# Side-Chain Swaps in a Minibinder Against Initiation Factor IF-3

The target, translation initiation factor IF-3 from Malacoplasma (possibly a single domain of it): MKNKFVLNEDIREKTLLVIDEKGNKLGTMSKDEALELAKQKDLDLVLFSSGDLPTAKIIDYGKFIYESKKKNKESKKNQVQVKNKEIKVKPVIGTHDLNVRVENAKKWLDSGYRIRFVVLAYGRIGTKTDQIFEVYEKFISLVGDKAIVQSPLKKASGVQYESFLIPNNKK

The starting design, a 65-residue minibinder: SDDLTIEELKEELSRLAEELKEKSDDDEDIIYVYFIFSLIREFDDDTDPEIIRNLIKQLKKMLNQ

Here is the predicted structure of the unmutated complex.
Amino acid sequence: MKNKFVLNEDIREKTLLVIDEKGNKLGTMSKDEALELAKQKDLDLVLFSSGDLPTAKIIDYGKFIYESKKKNKESKKNQVQVKNKEIKVKPVIGTHDLNVRVENAKKWLDSGYRIRFVVLAYGRIGTKTDQIFEVYEKFISLVGDKAIVQSPLKKASGVQYESFLIPNNKK
Amino acid sequence: SDDLTIEELKEELSRLAEELKEKSDDDEDIIYVYFIFSLIREFDDDTDPEIIRNLIKQLKKMLNQ
């Protein structure tokens, strides 16, 4: 709710430590001197730290806001964190039912979803390890190059093994 | 702590900025975080460590720490 920045004439501090647009430390000067320097460069004076050592930067504030929002948007896009789908199977799933799951996974990967693939290992978990990994390897083989394995199959908690797949957008 | 090196202060500042970025959906917080990242790239051994300490205090306040 409160502004993190105070700009230009709104700055109340009379004396400021100033950093210029290139990162040079210009030292302590009056607010009026700092404002004149910013004006001379057609830039803004931005107070970013107050208190015992009021510190301001000379910067194009409008451009910086635009570029920061752009960087944040690209960062979130690259994280692939928005949409998840979950596929749960038992180790002894039949071939037809597995193929149905594979076709769903392919459609979801084409739509940009991350897949949480879960193998449910109820009961005799230790005696079924080969079957657990076998169904996983079969699923991965059938999905093919539509997916990149983000996390290989490993025990998650309780009776669940999980793997995460993301879309292979590289073609 | 008053005993931290410039590099340790930059690391703590970066850690707090990343935490705010992850926790906040407020555009002004995000802009502030990217401003902090840009400052970290400009800070060097000649930087007054109190500038960094004050930014750390501000981020802790914004994070309610």
């Amino acid at each position: 709710m409160k502004n993190k920045f105070v700009l230009n004439e709104d700055i109340r501090e009379k004396t400021l430590l100033v950093i210029d647009e290139k990162g040079n430390k210009l030292g302590t000067m009056s607010k009026d001197e700092a404002l004149e320097l910013a004006k001379q460069k057609d830039l803004d004076l931005v107070l970013f730290s107050s208190g015992d050592l009021p510190t301001a930067k000379i910067i194009d504030y409008g451009k910086f806001i635009y570029e920061s929002k752009k960087k944040n948007k690209e960062s979130k896009k690259n994280q692939v964190q928005v949409k998840n789908k979950e596929i749960k199977v038992k180790p002894v799933i039949g071939t037809h039912d597995l193929n149905v799951r594979v076709e769903n996974a392919k459609k979801w990967l084409d739509s940009g979803y991350r897949i949480r693939f879960v193998v449910l290992a109820y009961g005799r978990i230790g005696t079924k390890t080969d079957q657990i990994f076998e169904v996983y390897e079969k699923f991965i083989s059938l999905v093919g190059d539509k997916a990149i394995v983000q996390s290989p199959l490993k025990k998650a908690s309780g009776v669940q093994y999980e793997s995460f797949l993301i879309p292979n957008n590289k073609k | 702590s008053d005993d931290l090196t410039i590099e340790e202060l930059k690391e703590e500042l970066s850690r707090l900025a990343e935490e705010l970025k992850e926790k906040s959906d407020d555009d002004e917080d995000i802009i502030y975080v990217y401003f902090i990242f840009s400052l970290i790239r400009e800070f060097d051994d000649d930087t007054d460590p109190e500038i960094i300490r004050n930014l750390i205090k501000q981020l802790k306040k914004m994070l309610n720490q």

The binder had three helices and met the target mainly through the second. There, binder Phe35 lay against target Phe5, Phe48, Lys57 and Phe64, while binder Tyr34 rested on a target helix at Ser68, Lys71 and Asn72. Binder Asp29, Glu42 and Asp44 formed salt bridges with target Lys4, Lys57 and Lys25, respectively. The binder's third helix added contacts with target Lys4, Leu17 and Phe48.

All structures and binding changes here came from a computer model's assessment of each variant, not from measurement. Each step applied swaps to the binder, starting from the best design so far, and was judged against that design.

## Step 1. D26F, T47Y, D48R and I51T

The verdict on D26F, T47Y, D48R and I51T was a predicted loss, so none was kept. Binder Tyr47 gained contact with target Ile19 and Lys25, and binder Arg48 with target Leu53, but the new Phe26 found no lasting partner. Binder Ile51 had rested on target Leu17, whereas the smaller, polar threonine only grazed target Ser49 and Thr55. Giving up that hydrophobic contact may have outweighed the additions.

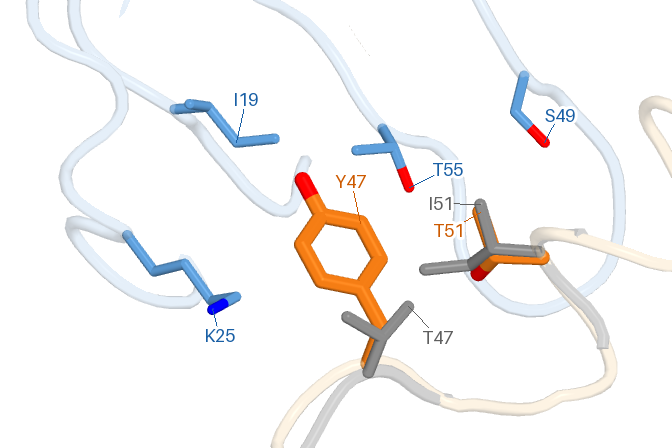
Swaps I51T and T47Y near target Ile19, Lys25, Ser49 and Thr55, with old side chains gray, new ones orange and target residues blue. Each close-up shows one of several predicted models, with close polar atoms joined by dashes; the text follows the consensus of the predictions, so the two can differ.

## Step 2. E28Q, D29E, F35Y and I51L

In the mutant carrying E28Q, D29E, F35Y and I51L, predicted binding was greatly diminished, and it was discarded. The model could not place it reliably on the target. Tyrosine added a hydroxyl where binder Phe35 had sat among the target's aromatic rings, a plausible cost, although the swaps also altered the binder side chains that had met target Lys4 and Leu17.

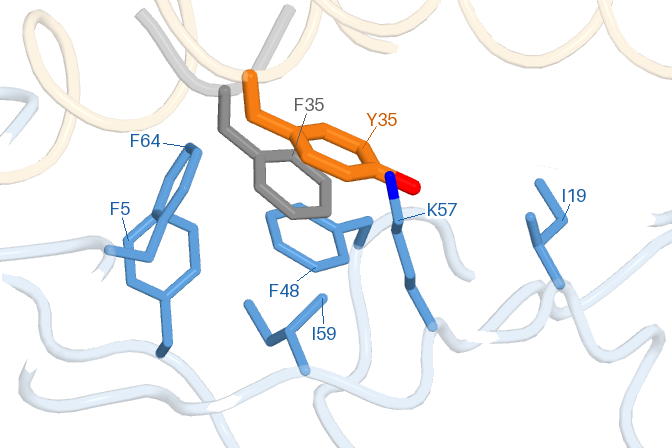
Swap F35Y among target Phe5, Phe48, Lys57 and Phe64.

## Step 3. E28N and E42D

Given E28N and E42D, predicted binding stayed about level, and the starting design remained the best design so far. Binder position 28 only brushed the target before and after. Binder Asp42, although shorter than glutamate, kept both the contact with target Gly23 and the salt bridge to target Lys57, which suggested that either acid could serve.

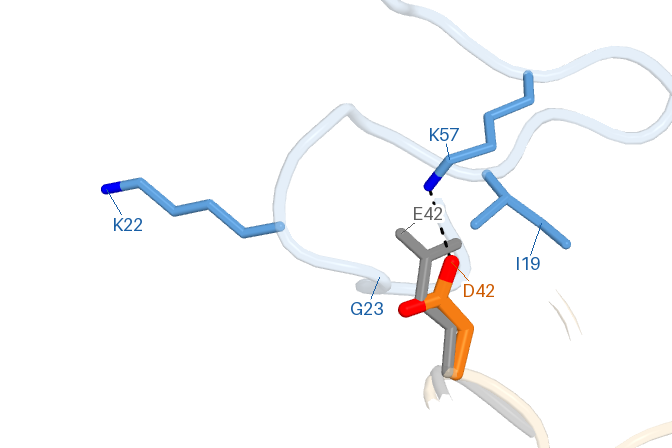
Swap E42D beside target Ile19, Lys22, Gly23 and Lys57.

## Step 4. R41E and E50Q

The verdict on R41E and E50Q was a predicted gain, making this the best design so far. Binder Arg41 had stood near the like charge of target Lys71; glutamate removed that pairing without forming a lasting contact. Neutral binder Gln50 settled against target Leu53, which Glu50 had only skimmed, and binder Asn54 gained a hydrogen bond to target Asp52. Less repulsion or a closer fit of the third helix could have helped.

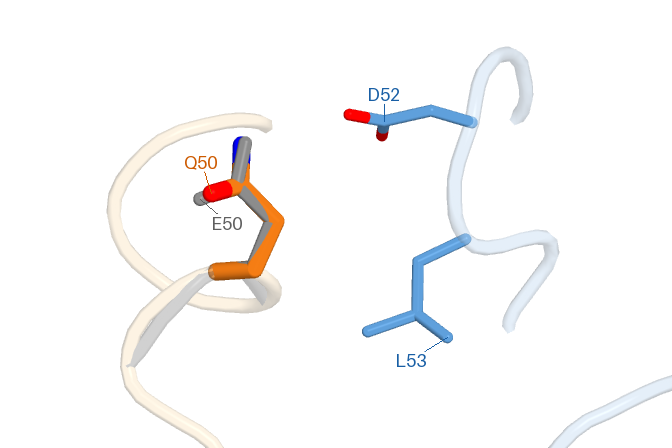
Swap E50Q beside target Asp52 and Leu53.

## Step 5. Y34W, F35H, Q50K and N54Y

With Y34W, F35H, Q50K and N54Y, expected binding was sharply diminished, and the swaps were dropped. No dependable arrangement of the complex emerged. Histidine put a polar ring in the largely hydrophobic seat of binder Phe35, tryptophan enlarged its neighbor, and both binder residues that had met target Asp52 and Leu53 changed. Any of these could have contributed.

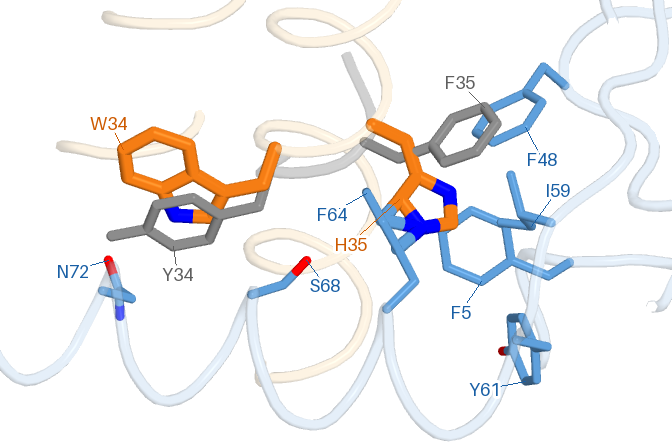
Swaps F35H and Y34W near target Phe5, Phe48, Phe64, Ser68 and Asn72.

## Step 6. E12Y, I31K, Y34D and I51L

Given E12Y, I31K, Y34D and I51L, predicted binding dropped steeply, and the variant was set aside. Its position on the target was uncertain. Binder Ile31 had lain against target Phe64 and Ile65, and binder Tyr34 along the same target helix. Replacing both with charged residues probably spoiled this packing, and the effects of E12Y and I51L could not be separated out.

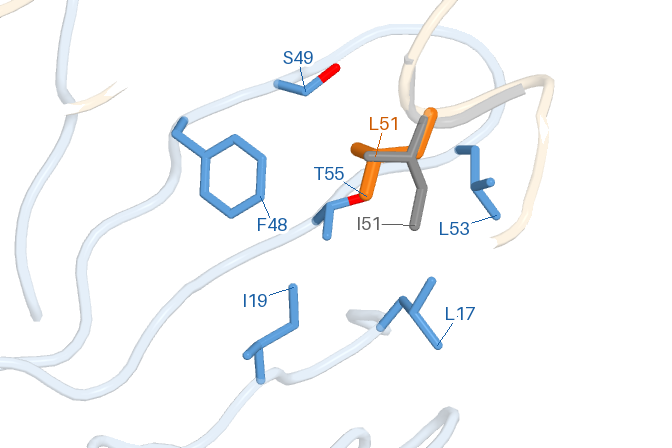
Swap I51L, overlaid on the earlier design's pose, near target Leu17, Phe48, Leu53 and Thr55.

## Step 7. D29S, D46V, T47D and M62L

The predicted verdict on D29S, D46V, T47D and M62L was neutral, so the step 4 design stood. Binder Ser29 made a hydrogen bond to target Lys4 in place of the salt bridge, and binder Leu62 touched that lysine as methionine had. Binder Val46 had no stable contact. The binder shifted, with its Asp47 taking over from Asp44 as the partner of target Lys25. Polar contacts gained and lost appeared to balance.

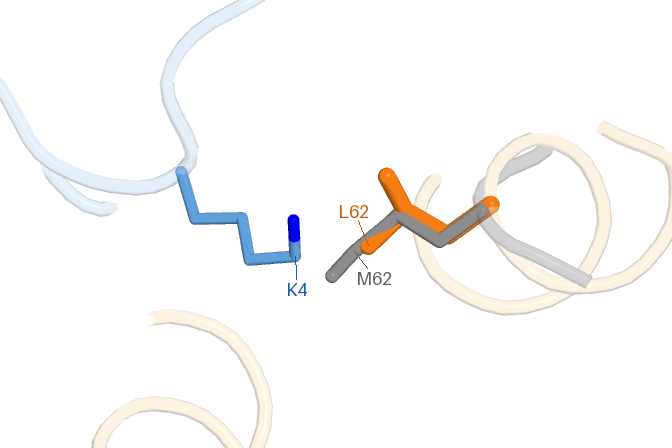
Swap M62L beside target Lys4.

## Step 8. F35Y and L55H

In the F35Y and L55H mutant, modelled binding was greatly diminished, and neither swap was retained. The prediction settled on no trustworthy complex. Binder Phe35 and Leu55 had both lain against target Phe48, so the pair brought polar groups to one hydrophobic patch. Burying such groups without hydrogen-bond partners is costly, which offered a likely explanation.

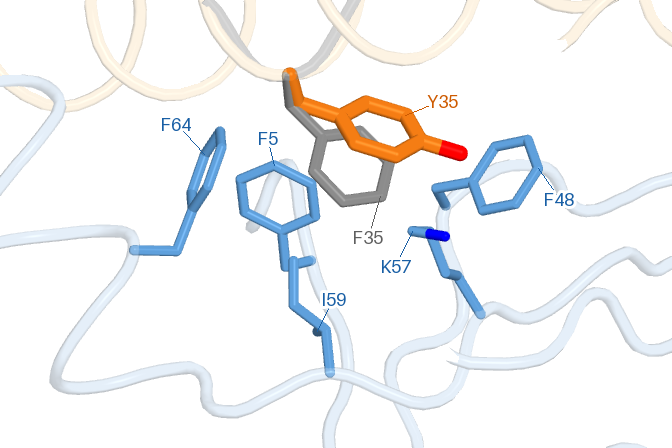
Swap F35Y, overlaid on the earlier design's pose, among target Phe5, Phe48, Lys57, Ile59 and Phe64.

## Step 9. S38F and M62F

Given S38F and M62F, expected binding stayed about level, and the pair was not carried forward. Binder Ser38 had scarcely reached target Phe64, whereas phenylalanine lay against target Lys57, Ile59 and Phe64. Binder Phe62 kept methionine's contact with target Lys4. There seemed to be room for a larger residue at position 38, but the added packing brought no clear benefit in this combination.

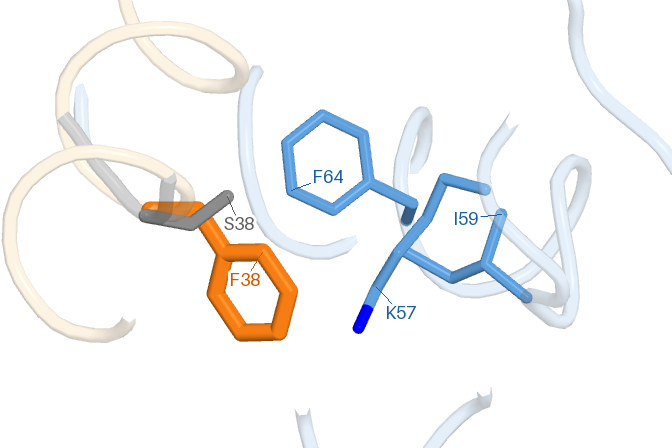
Swap S38F beside target Lys57, Ile59 and Phe64.

## Step 10. E28D and E42D

The verdict on E28D and E42D was no clear change in predicted binding, and the step 4 design stayed. Binder position 28 remained marginal. Binder Asp42 retained the salt bridge to target Lys57, a backbone hydrogen bond with target Lys25 and the contact with target Gly23. It also touched target Ile19, to no evident advantage.

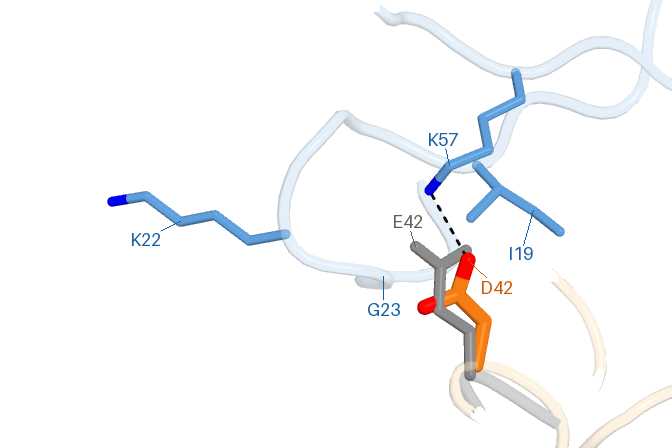
Swap E42D near target Ile19, Lys22, Gly23 and Lys57.

## Step 11. E42D and K61E

In the E42D and K61E mutant, predicted binding was roughly preserved, so neither swap was adopted. Binder Asp42 again reproduced glutamate's contacts. Binder position 61 had no persistent target partner with either charge, which probably explained why the reversal mattered little. New contacts elsewhere, with target Tyr122, Ser157 and Gln160, brought no clear gain.

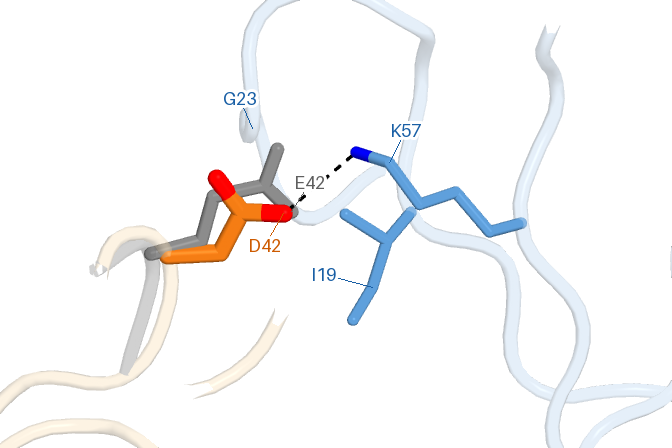
Swap E42D beside target Ile19, Gly23 and Lys57.

## Step 12. F35I and E42M

Given F35I and E42M, computed binding dropped sharply, and both were rejected. Binder Ile35 still touched target Phe5 and Phe64 but no longer reached target Phe48 or Lys57. Binder Met42 lay against that lysine without being able to form a salt bridge. The binder shifted, and its Ile31 left target Phe64. Hydrophobic character alone apparently could not replace the ring and the acid together.

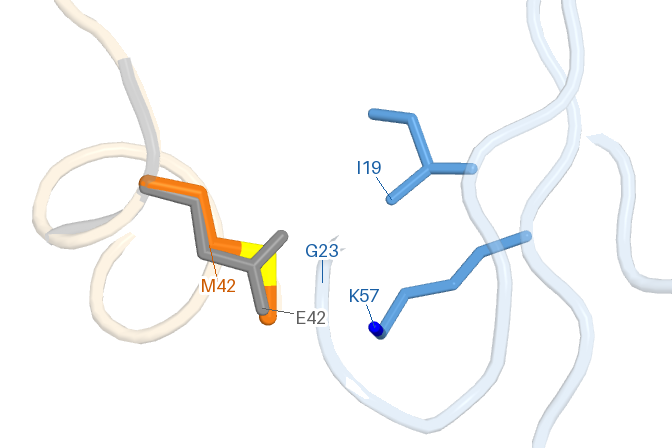
Swap E42M near target Ile19, Gly23 and Lys57.

## Step 13. E42W and T47W

The verdict on E42W and T47W was a predicted loss, leaving the step 4 design in place. Binder Trp42 rested on target Lys22 and Gly23, and binder Trp47 on target Ile19 and Lys25. However, the salt bridges to target Lys57 and Lys25 disappeared, as did binder Ile51's contact with target Leu17. Bulky rings seemed a poor exchange for charge pairing on this lysine-rich surface.

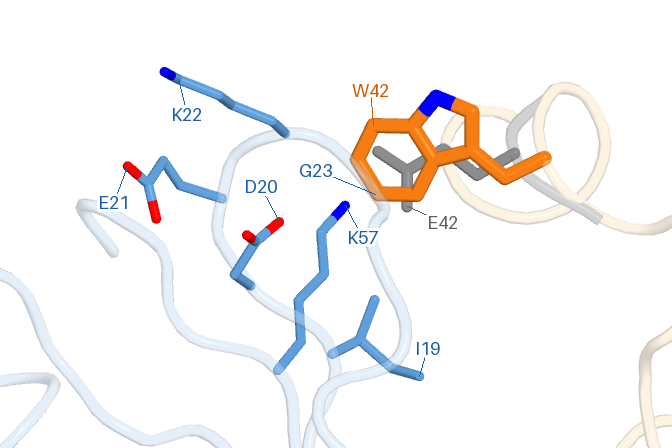
Swap E42W near target Ile19, Lys22, Gly23 and Lys57.

## Step 14. S38M and K57R

In the S38M and K57R mutant, predicted binding was enhanced, and it became the best design so far. Binder Met38 reached target Lys57, Ile59 and Phe64, where serine had made only a glancing contact. The binder's own position 57 had no lasting target contact as lysine or arginine, so methionine was the likelier contributor. Phenylalanine had reached the same residues in step 9 without a gain; a flexible chain may have fitted better, although the accompanying swaps differed.

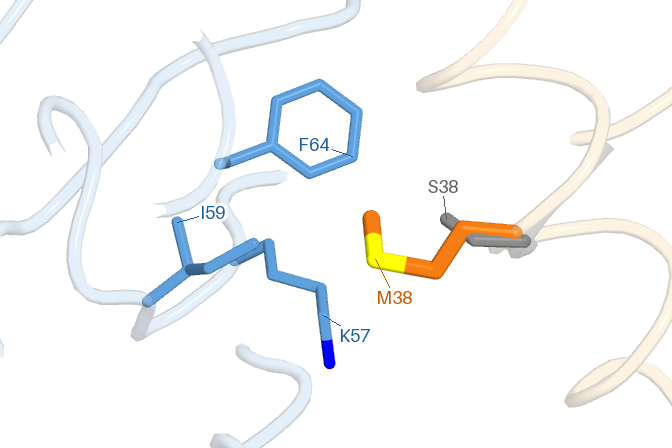
Swap S38M beside target Lys57, Ile59 and Phe64.

## Step 15. Y34Q and E42W

Given Y34Q and E42W, predicted binding dropped far, and the step 14 design was retained. Binder Gln34 made hydrogen bonds to target Ser68 and Asn72 but lost tyrosine's packing against target Lys71 and Asn72. Binder Trp42 made a hydrogen bond to the backbone of target Gly23 but gave up the salt bridge to target Lys57. The new bonds apparently could not make up for the lost ring and charge.

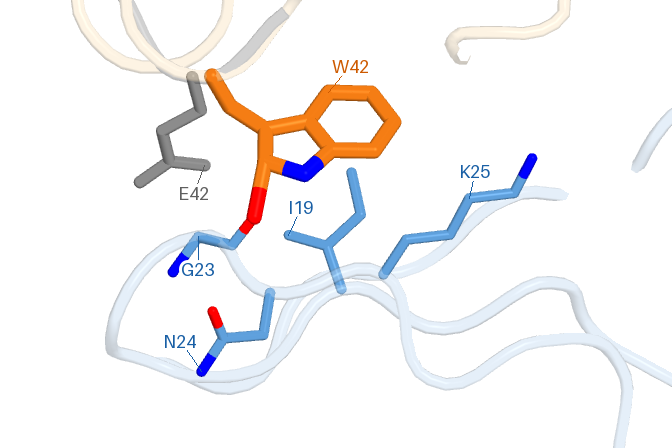
Swap E42W near target Ile19, Gly23, Asn24 and Lys25.

## Step 16. Y32F, E41R, D48E and I51V

The verdict on Y32F, E41R, D48E and I51V was a predicted gain, and all were carried into the best design so far. Binder Phe32 kept tyrosine's contacts with target Lys4 and Phe5, suggesting that the hydroxyl was dispensable. Binder Val51 stayed on target Phe48 and Thr55 but left Leu17, and binder Glu48 touched target Leu53 more lightly than aspartate had. These contacts did not explain the gain.

Binder Arg41 returned without a stable target contact, casting doubt on charge relief as the explanation for step 4. Likewise, losing target Leu17 was probably not enough to explain step 1, where threonine's polarity or the other swaps may have mattered more.

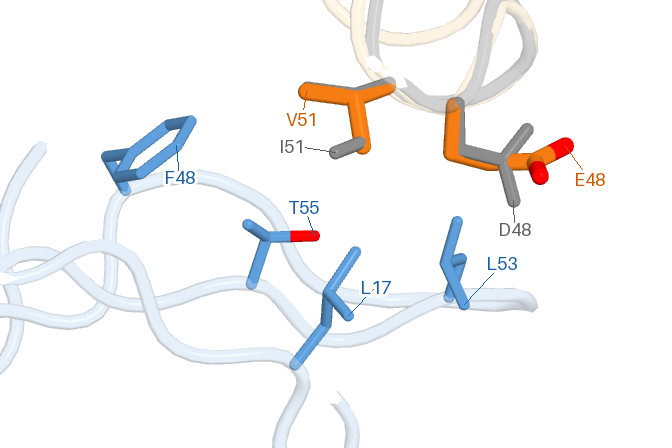
Swaps I51V and D48E near target Leu17, Phe48, Leu53 and Thr55.

## Step 17. L16A and K60R

In the L16A and K60R mutant, expected binding was essentially preserved, and the swaps were not kept. Neither binder position held a lasting contact with the target before or after, consistent with the lack of effect.

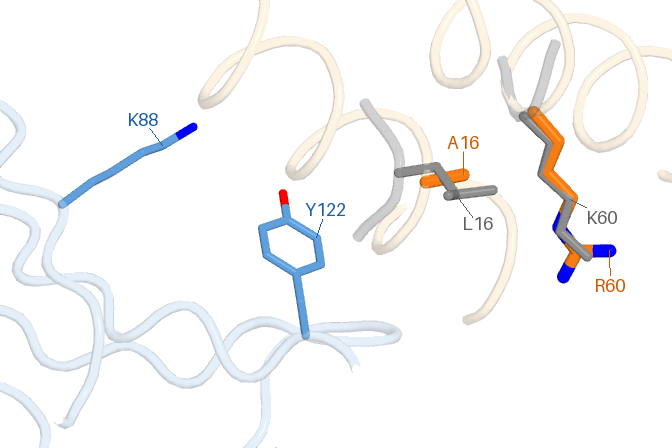
Swaps K60R and L16A, shown with target Lys88 and Tyr122.

## The final design

The best design overall came from step 16: SDDLTIEELKEELSRLAEELKEKSDDDEDIIFVYFIFMLIREFDDDTEPQVIRNLIRQLKKMLNQ

It differed from the start by Y32F, S38M, D48E, E50Q, I51V and K57R, position 41 having returned to arginine. Its predicted binding was far better than the starting design's, and its interface was modelled with confidence.

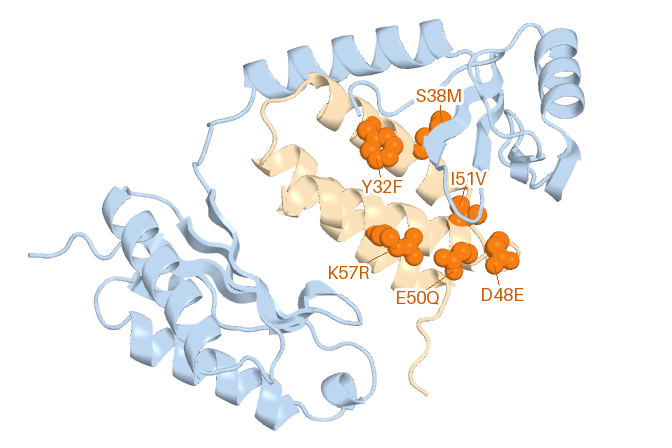
The final complex, with the target pale blue, the binder pale orange and side chains that differ from the start as orange spheres.

## What the target wanted from a binder

The predictions favored a hydrophobic center on the binder's second helix. Phe35 lay against target Phe5, Phe48, Lys57 and Phe64, with Met38 extending the patch to target Ile59 and Tyr34 covering target Ser68, Lys71 and Asn72. Every variant that replaced binder Phe35 or Tyr34 fared far worse in the model, though always with other swaps present. Binder Ile31 and Phe32 added nonpolar contacts, while binder Leu39, Val51 and Leu55 gathered around target Phe48.

At the rim, the predictions favored an acid at binder position 42, either glutamate or aspartate, to pair with target Lys57. Binder Asp29 and Asp44 met target Lys4 and Lys25, although those pairings appeared more adaptable. Binder Gln50 and Asn54 fitted the target loop at Leu53 and Asp52.

The changes to avoid, by these predictions, were polar or charged groups in the hydrophobic center, loss of the rings at binder positions 34 and 35, and trading the acid at position 42 for hydrophobic bulk.